The target was a glyoxalase-like domain protein from Clostridium.

Target sequence: MYNGLGHIAIRVSDMKRALKFYCSGMGLKQKFSLKDAEEKPWIEYLEIVPGSFIELFYDNKNQIPQKLDPDRLSYLHACIETPDIKNCERQLKENGILTDGPIKMQSDKSWQLWVTDPDGNRIEIMEYTKESLQVQK

Starting binder sequence: SREAEKARLTVELLEEARGALSDELRLELKRIFFSEDDLDDAIKAVSAFLKAAQAKADSPEEKKEIQKARELAESYKGL

Predicted structure:
């Protein structure tokens, strides 16, 4: 029935700032843009790998960015897999992104690292191990 | 490069802030650094923000940590 998750969508308060964070900082590729019916900027598609995206939506209402609340009823975070979490951490730092904490082993036996974007959206970065529950047959 | 120095200041300043400043102040610092392209403009905006935050701080400990962050930003002037 399904082939996988196609994208996660995030509304951002300042698109130029978000693109610096996600593209210059995190290394995602700005692949294409969509405009709305009035030809105004609408969505930026940021490719993680072919066919997998973060969608950034423009804010047309000048909303105040929300603080992350891990106890809220809603979506909590997106997760991006990396083949090399230590190299990922090094590159993030070189690009001006300080991670929220150190690389840690998760109880599902995967390595995890967290970042927070300028609007307070949390992104998990994860490296599987051979023992990871998520990839065991 | 000046881009590399800005990236270094960003990480160093957020690291200095991690243990002593509120989540809101750290997030605002991040907003400044990802809004300003030029290192000198980033230093000016961060310095102004930290000066205002220091004036509003309630505790001597918080004021002292903000002072450390201000001095770090100042050390990047003229690079």
């Amino acid at each position: 029935m399904y082939n996988g998750l196609g994208h996660i969508a995030i509304r951002v308060s300042d698109m130029k700032r978000a693109l610096k964070f996600y593209c210059s900082g995190m290394g995602l590729k700005q692949k294409f843009s969509l405009k709305d019916a009035e030809e105004k900027p609408w969505i930026e598609y940021l490719e993680i790998v072919p066919g997998s995206f973060i969608e950034l939506f423009y804010d047309n209402k000048n909303q105040i960015p929300q603080k992350l609340d891990p106890d809220r009823l809603s979506y909590l975070h997106a997760c991006i897999e990396t083949p090399d979490i230590k190299n990922c951490e090094r590159q993030l730092k070189e690009n001006g992104i300080l991670t929220d904490g150190p690389i840690k082993m998760q109880s599902d036996k995967s390595w995890q690292l967290w970042v927070t974007d300028p609007d307070g959206n949390r992104i998990e970065i994860m490296e599987y191990t051979k023992e990871s529950l998520q990839v065991q047959k | 490069s000046r881009e590399a120095e800005k990236a270094r200041l960003t990480v160093e300043l957020l690291e200095e802030a991690r243990g002593a400043l509120s989540d809101e102040l750290r997030l605002e610092l991040k907003r400044i650094f990802f809004s300003e392209d030029d290192l000198d403009d980033a230093i000016k905006a961060v310095s102004a923000f930290l000066k205002a935050a220091q004036a509003k701080a309630d505790s001597p400990e918080e004021k002292k940590e903000i002072q450390k962050a201000r001095e770090l930003a100042e050390s990047y002037k003229g690079l």

All structures and binding effects described here were predicted by computer modelling, and none was measured.

## Design 1: Positions 7, 15, 35 and 37

The binder's alanine 7 was mutated to glycine, glutamate 15 to aspartate, serine 35 to threonine and aspartate 37 to asparagine. On the target, Ala7 had touched Asn95, Glu15 had grazed Leu98, Ser35 had made a backbone hydrogen bond to Lys20, and Asp37 had formed salt bridges with Lys16 and Lys20.

Under these mutations, interaction with the target was predicted to be strongly disfavoured, and the starting design remained the template. No reliable complex emerged. Removing the charge of Asp37 or loosening the first helix with glycine could each have contributed.

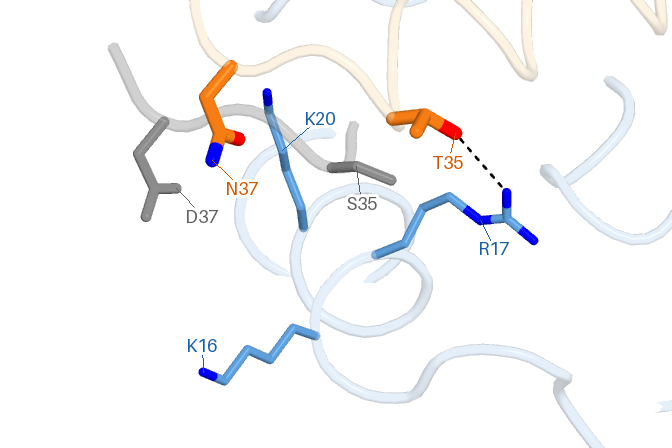
Serine 35 to threonine and aspartate 37 to asparagine, with old side chains in gray, new ones in orange and the target's Lys16, Arg17 and Lys20 in blue. Each close-up shows one of several predicted models, with close polar atoms joined by dashes; some don't hold up in repeat predictions, and the text doesn't count them.

## Design 2: Position 7

The binder's alanine 7, which rested against the target's Asn95, became leucine.

With this mutation, the template was expected to be by far the better binder. The variant could not be placed on the target with confidence. A branched, nonpolar side chain probably suited this polar helix end poorly.

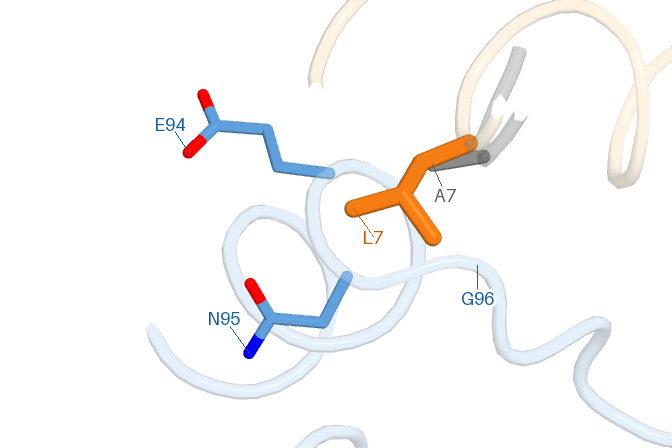
Alanine 7 to leucine, near the target's Glu94, Asn95 and Gly96.

## Design 3: Position 34

Phenylalanine 34, in the binder's second helix, became tryptophan. It had nestled among the target's Arg17, Lys20, Phe21, Ile97 and Pro118.

Relative to the template, this made a roughly equivalent predicted binder, and the mutation was not kept. Trp34 retained those neighbours and also reached the target's Gly25 and Gly96. The site apparently had room for a larger ring, but extra contact brought no clear benefit.

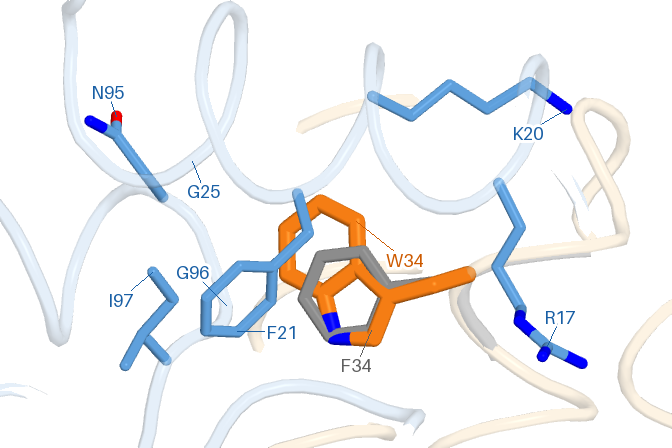
Phenylalanine 34 to tryptophan, among the target's Arg17, Lys20, Phe21, Gly25 and Ile97.

## Design 4: Position 31

The binder's arginine 31 became isoleucine. The arginine had lain against the target's Pro65, Pro118 and similarly charged Arg17, and had hydrogen-bonded to the backbone of Pro118.

Computed interaction with the target was heavily disfavoured, with no dependable binding arrangement. Isoleucine removed a possible charge repulsion, but its stiff, nonpolar side chain was probably a poor substitute for a flexible, polar one.

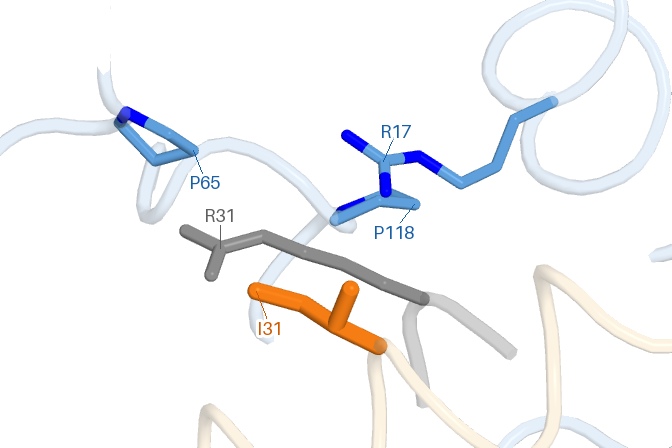
Arginine 31 to isoleucine, with the target's Arg17, Pro65 and Pro118.

## Design 5: Positions 10 and 26

The binder's threonine 10, which touched the target's Gly96, became arginine. Arginine 26, which had no lasting target contact, became methionine.

The template was predicted to remain the better binder. Arg10 kept the Gly96 contact and hydrogen-bonded to the backbone of the target's Asn95, while Met26 stayed clear. The binder's Glu15 settled against the target's Leu98, but Phe34 lost the target's Ile97. A slight shift in seating may have outweighed the new bond.

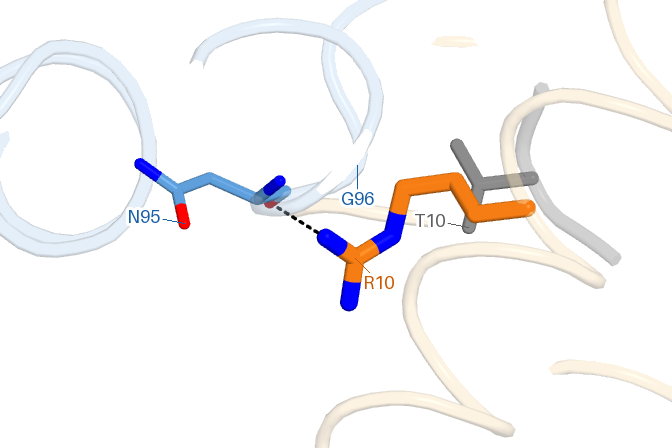
Threonine 10 to arginine, beside the target's Asn95 and Gly96.

## Design 6: Positions 7 and 30

The binder's alanine 7 and lysine 30 both became arginine. Ala7 had touched the target's Asn95, while Lys30 had hydrogen-bonded to the backbone of its Thr116 and leaned on its Pro118.

Relative to the template, the pair made a much poorer predicted binder. Arg7 touched the target's Asn95 and Gly96, and Arg30 traded both lysine contacts for a salt bridge with the target's Asp100. The binder's Glu15 gained the target's Leu98, while Thr10 lost Gly96. The salt bridge may have been a poor exchange, though neither mutation was tested alone.

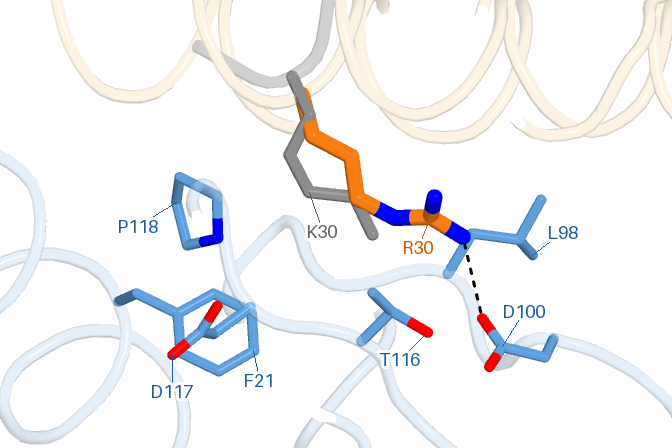
Lysine 30 to arginine, near the target's Asp100, Thr116 and Pro118.

## Design 7: Positions 15, 34, 36 and 37

The binder's glutamate 15 and glutamate 36 became aspartate, phenylalanine 34 became leucine, and aspartate 37 became asparagine. The glutamates had only brushed the target's Leu98 and Lys20, respectively. Phe34 had occupied the site by the target's Phe21, and Asp37 had paired with its Lys16 and Lys20.

In this variant, modelled interaction was sharply disfavoured, and no trustworthy complex formed. Losing an aromatic ring and the salt bridges together was a plausible cause.

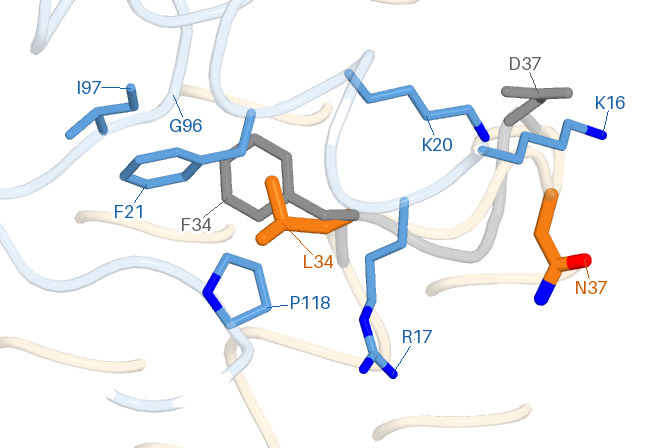
Phenylalanine 34 to leucine and aspartate 37 to asparagine, overlaid on the template's pose near the target's Lys16, Lys20 and Phe21.

## Design 8: Positions 5 and 7

The binder's glutamate 5, which had no regular target contact, became leucine. Alanine 7, next to the target's Asn95, became asparagine.

The template was predicted to be outperformed, and this design replaced it. Asn7 hydrogen-bonded to the backbone of the target's Glu94 and touched Asn95 and Gly96. Helix ends expose backbone carbonyls, which may explain why an amide suited a spot where the similarly sized leucine had not. Leu5 stayed off the target, but an indirect contribution could not be excluded.

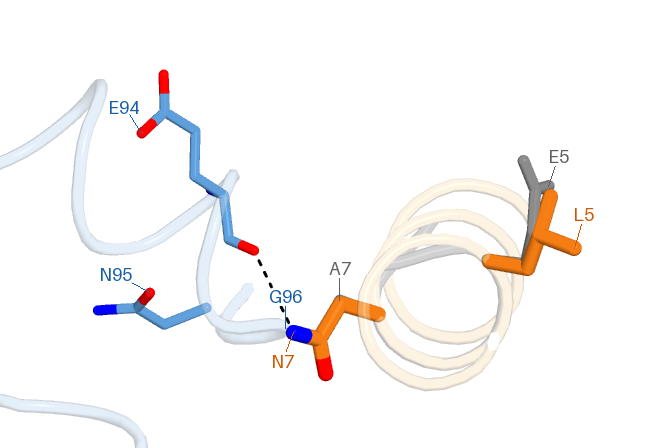
Alanine 7 to asparagine and glutamate 5 to leucine, with the target's Glu94, Asn95 and Gly96.

## Design 9: Positions 31 and 37

The binder's arginine 31 became glutamate, and aspartate 37 became serine. Arg31 had contacted the target's Arg17 and Pro118, bonding to the proline's backbone, while Asp37 had paired with the target's Lys16 and Lys20.

Relative to the template, this made a far poorer predicted binder, with no credible placement on the target. Glutamate might have attracted Arg17, but it could not donate a hydrogen bond to a backbone carbonyl, and serine could not form salt bridges. Either loss may have mattered.

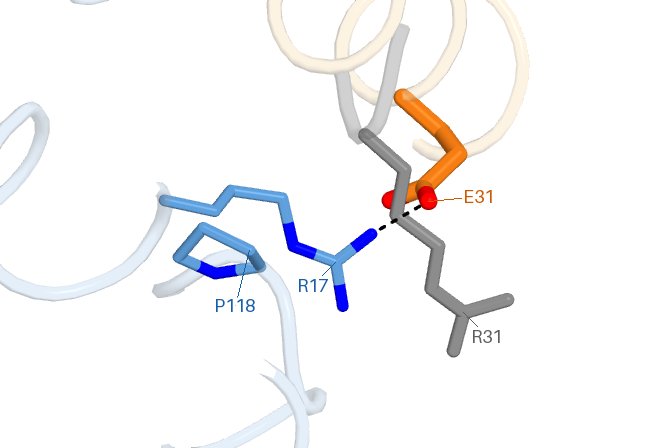
Arginine 31 to glutamate, beside the target's Arg17 and Pro118.

## Design 10: Position 9

Leucine 9, in the binder's first helix and without persistent target contact, became phenylalanine.

Under this mutation, predicted interaction was favoured, and the design became the template. Phe9 also stayed away from the target, so the contacts did not explain the gain.

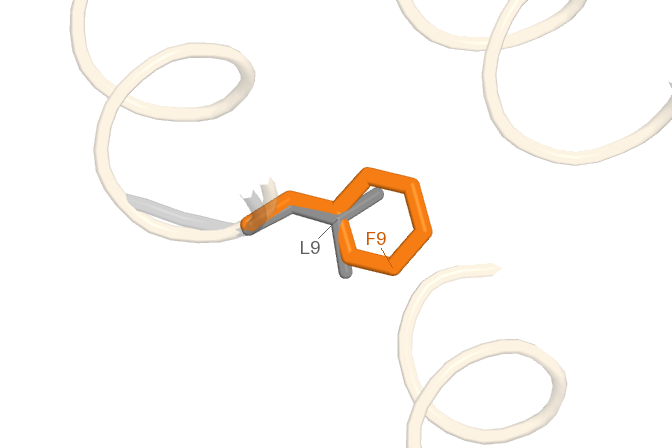
Leucine 9 to phenylalanine, with no target residue close enough to be drawn.

## Design 11: Positions 10 and 34

The binder's threonine 10, now only skimming the target's Gly96, became arginine. Phenylalanine 34, seated by the target's Phe21 and Ile97, became tryptophan.

The template was expected to stay the better binder. Arg10 pressed against the target's Gly96, Trp34 again added Gly25 and Gly96, and the binder's Asn7 drew closer to the target's Glu94. Since tryptophan alone had been neutral earlier, suspicion fell on Arg10, which had now appeared in two setbacks. The contacts showed no clear cause.

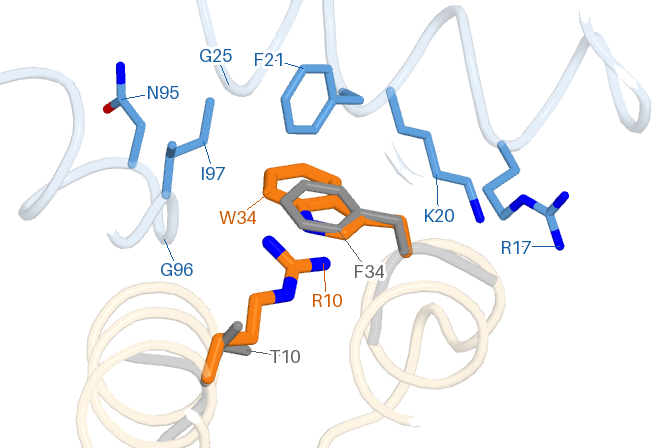
Phenylalanine 34 to tryptophan and threonine 10 to arginine, with the target's Phe21, Gly25, Asn95 and Gly96.

## Design 12: Positions 7, 11, 34 and 36

The binder's asparagine 7 became serine, valine 11 leucine, phenylalanine 34 aspartate and glutamate 36 valine. On the target, Asn7 had bonded to the Glu94 backbone, Val11 had touched Lys93 and Gly96, Phe34 had sat by Phe21 and Ile97, and Glu36 had grazed Lys20.

Relative to the template, these mutations made a much weaker predicted binder, and no convincing complex was found. Putting a small, charged side chain against nonpolar residues at position 34 was a likely cost, though the other mutations may have added to it.

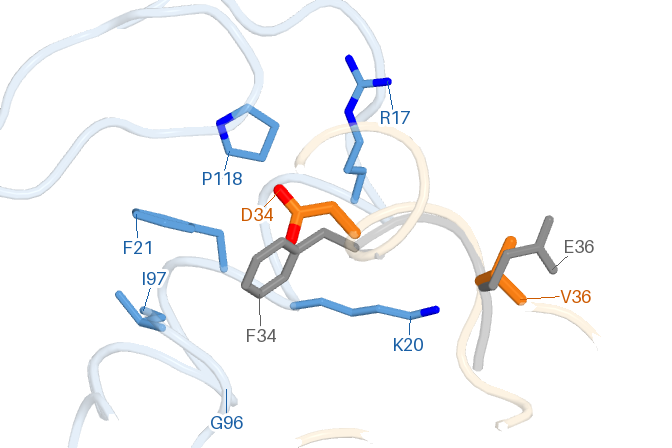
Phenylalanine 34 to aspartate and glutamate 36 to valine, overlaid on the template's pose near the target's Arg17, Lys20 and Phe21.

## Design 13: Positions 10, 11, 18 and 34

The binder's threonine 10 became histidine, valine 11 tryptophan, arginine 18 threonine and phenylalanine 34 glutamate. Thr10 and Val11 had lain by the target's Gly96, and Phe34 by its Phe21. Arg18 had touched the target's Leu98 and hydrogen-bonded to the backbones of Thr99 and Asp100.

Predicted interaction was strongly disfavoured, and the binder's position was left uncertain. Tryptophan may have crowded the target's loop, threonine was probably too short to replace the arginine's bonds, and glutamate removed the aromatic ring. These effects could not be separated.

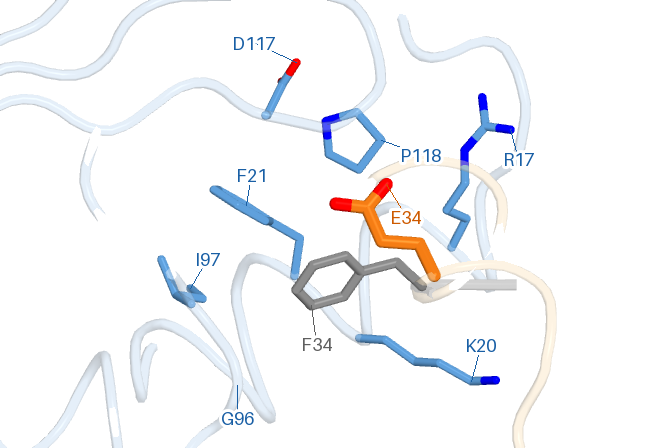
Phenylalanine 34 to glutamate, overlaid on the template's pose among the target's Arg17, Phe21, Ile97 and Pro118.

## Design 14: Positions 15, 23, 31 and 34

The binder's glutamate 15 became alanine, aspartate 23 glutamate, arginine 31 asparagine and phenylalanine 34 leucine. Glu15 and Asp23 had lightly touched the target's Leu98 and Leu68, respectively. Arg31 had met the target's Arg17, Pro65 and Pro118, and Phe34 had reached its Phe21 and Ile97.

The template was computed to be the better binder by a wide margin. Asn31 kept the bond to the target's Pro118 but lost Pro65, while Leu34 gained a backbone bond to the target's Lys20 but lost Ile97. The binder's Arg18, Leu27 and Lys30 also lost the target's Asp100, Gly120 and Pro118, respectively. The shorter side chains may have loosened the whole interface.

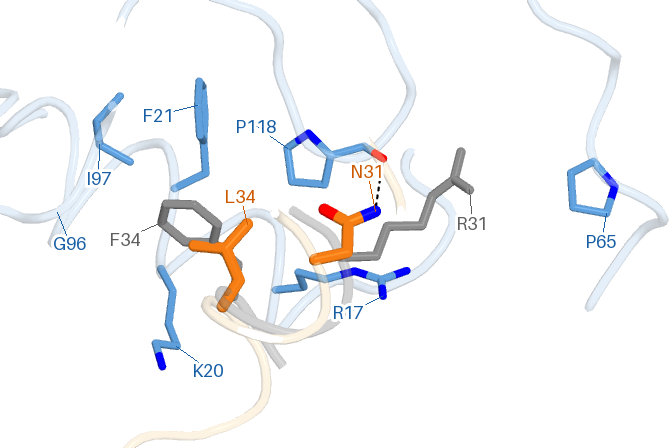
Phenylalanine 34 to leucine and arginine 31 to asparagine, with the target's Arg17, Phe21, Ile97 and Pro118.

## Design 15: Positions 3, 31, 34 and 62

The binder's glutamate 3 and arginine 31 became glutamine, phenylalanine 34 became tryptophan, and glutamate 62 became lysine. Neither glutamate had engaged the target. Arg31 had bonded to the target's Pro118 close to its Arg17, and Phe34 had sat by its Phe21.

Relative to the template, this made a better predicted binder, and all four mutations were carried forward. Gln31 kept the backbone bond without placing a positive charge beside the target's Arg17, and Trp34 added the target's Gly25 and Gly96. The binder's Leu27 gained the target's Asp119, while Arg18 lost its bond to Asp100. Positions 3 and 62 stayed clear. Relief of repulsion may have helped, but no mutation could be credited alone.

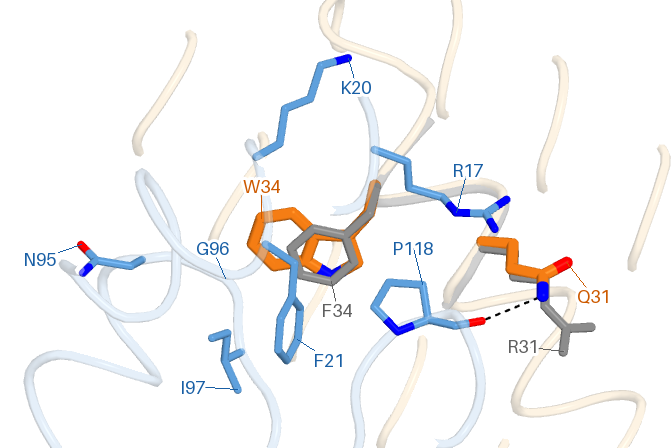
Phenylalanine 34 to tryptophan and arginine 31 to glutamine, with the target's Arg17, Phe21, Gly96 and Pro118.

## Design 16: Position 27

The binder's leucine 27, which lay across the target's Pro118, Asp119 and Gly120, became phenylalanine.

Under this mutation, modelled interaction was greatly disfavoured. Phe27 additionally reached the target's Pro65 and Gln66, and the binder's Asp23 and Asp37 picked up the target's Lys67 and Lys16. However, the binder's Lys30 abandoned the target's Thr116 and Pro118 for Asp100, as Arg30 had in design 6. The larger ring may have displaced the helix from a better fit.

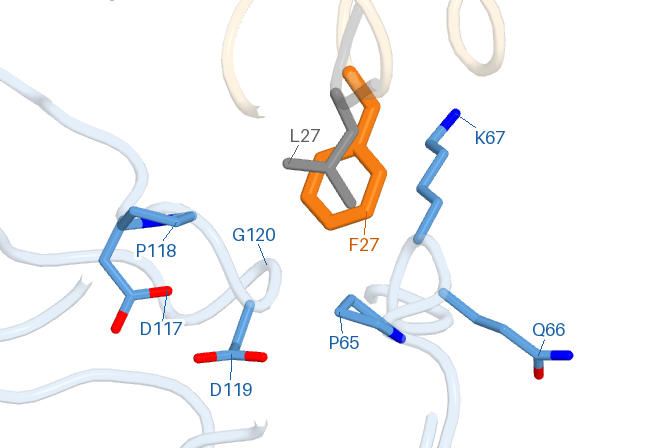
Leucine 27 to phenylalanine, near the target's Pro65, Gln66, Pro118, Asp119 and Gly120.

## Design 17: Position 31

The binder's glutamine 31 became lysine. The glutamine had touched the target's Arg17 and Pro118 and bonded to the proline's backbone.

The template was predicted to be roughly matched as a binder, and it was retained. Lys31 kept both neighbours, but lost the hydrogen bond and restored a positive charge near Arg17. This suggested that neither the bond nor the repulsion was decisive, and that a long, flexible, polar side chain mattered more.

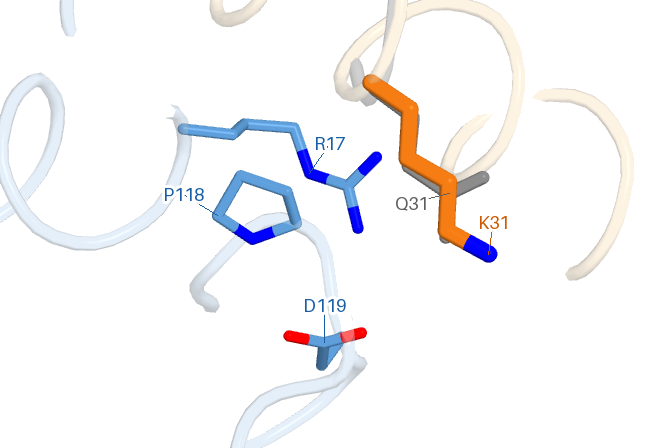
Glutamine 31 to lysine, with the target's Arg17, Pro118 and Asp119.

## What the predictions favoured

Design 15 was the best overall, with a confidently modelled interface and far better predicted binding than the start. It carried Gln3, Leu5, Asn7, Phe9, Gln31, Trp34 and Lys62.

Final binder sequence: SRQALKNRFTVELLEEARGALSDELRLELKQIFWSEDDLDDAIKAVSAFLKAAQAKADSPEKKKEIQKARELAESYKGL

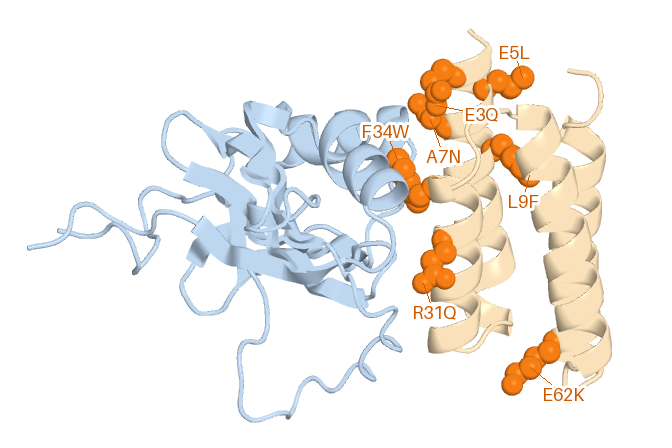
The final complex, with the target in pale blue, the binder in pale orange and side chains that differ from the start as orange spheres.

Along the binder's first helix, the predictions favoured a small hydrogen-bond donor at position 7, facing the target's Glu94 backbone. The binder's Val11, Leu14 and Glu15 covered the target's Leu98, and Arg18 reached its Thr99 backbone. Along the second helix, they favoured leucine at 27, lysine at 30 and a long polar residue at 31, all around the target's Pro118. Either phenylalanine or tryptophan suited position 34, by the target's Phe21 and Ile97. The binder's Ser35 and Asp37 held the target's Lys20.

The clearest substitutions to avoid were leucine at 7, phenylalanine at 27 and isoleucine at 31. Arginine at 10 or 30, a nonaromatic residue at 34 and loss of the charge at 37 also accompanied poorer predictions, though always alongside other mutations. Added contacts alone did not reliably improve predicted binding, whereas one gain came from position 9, away from the interface.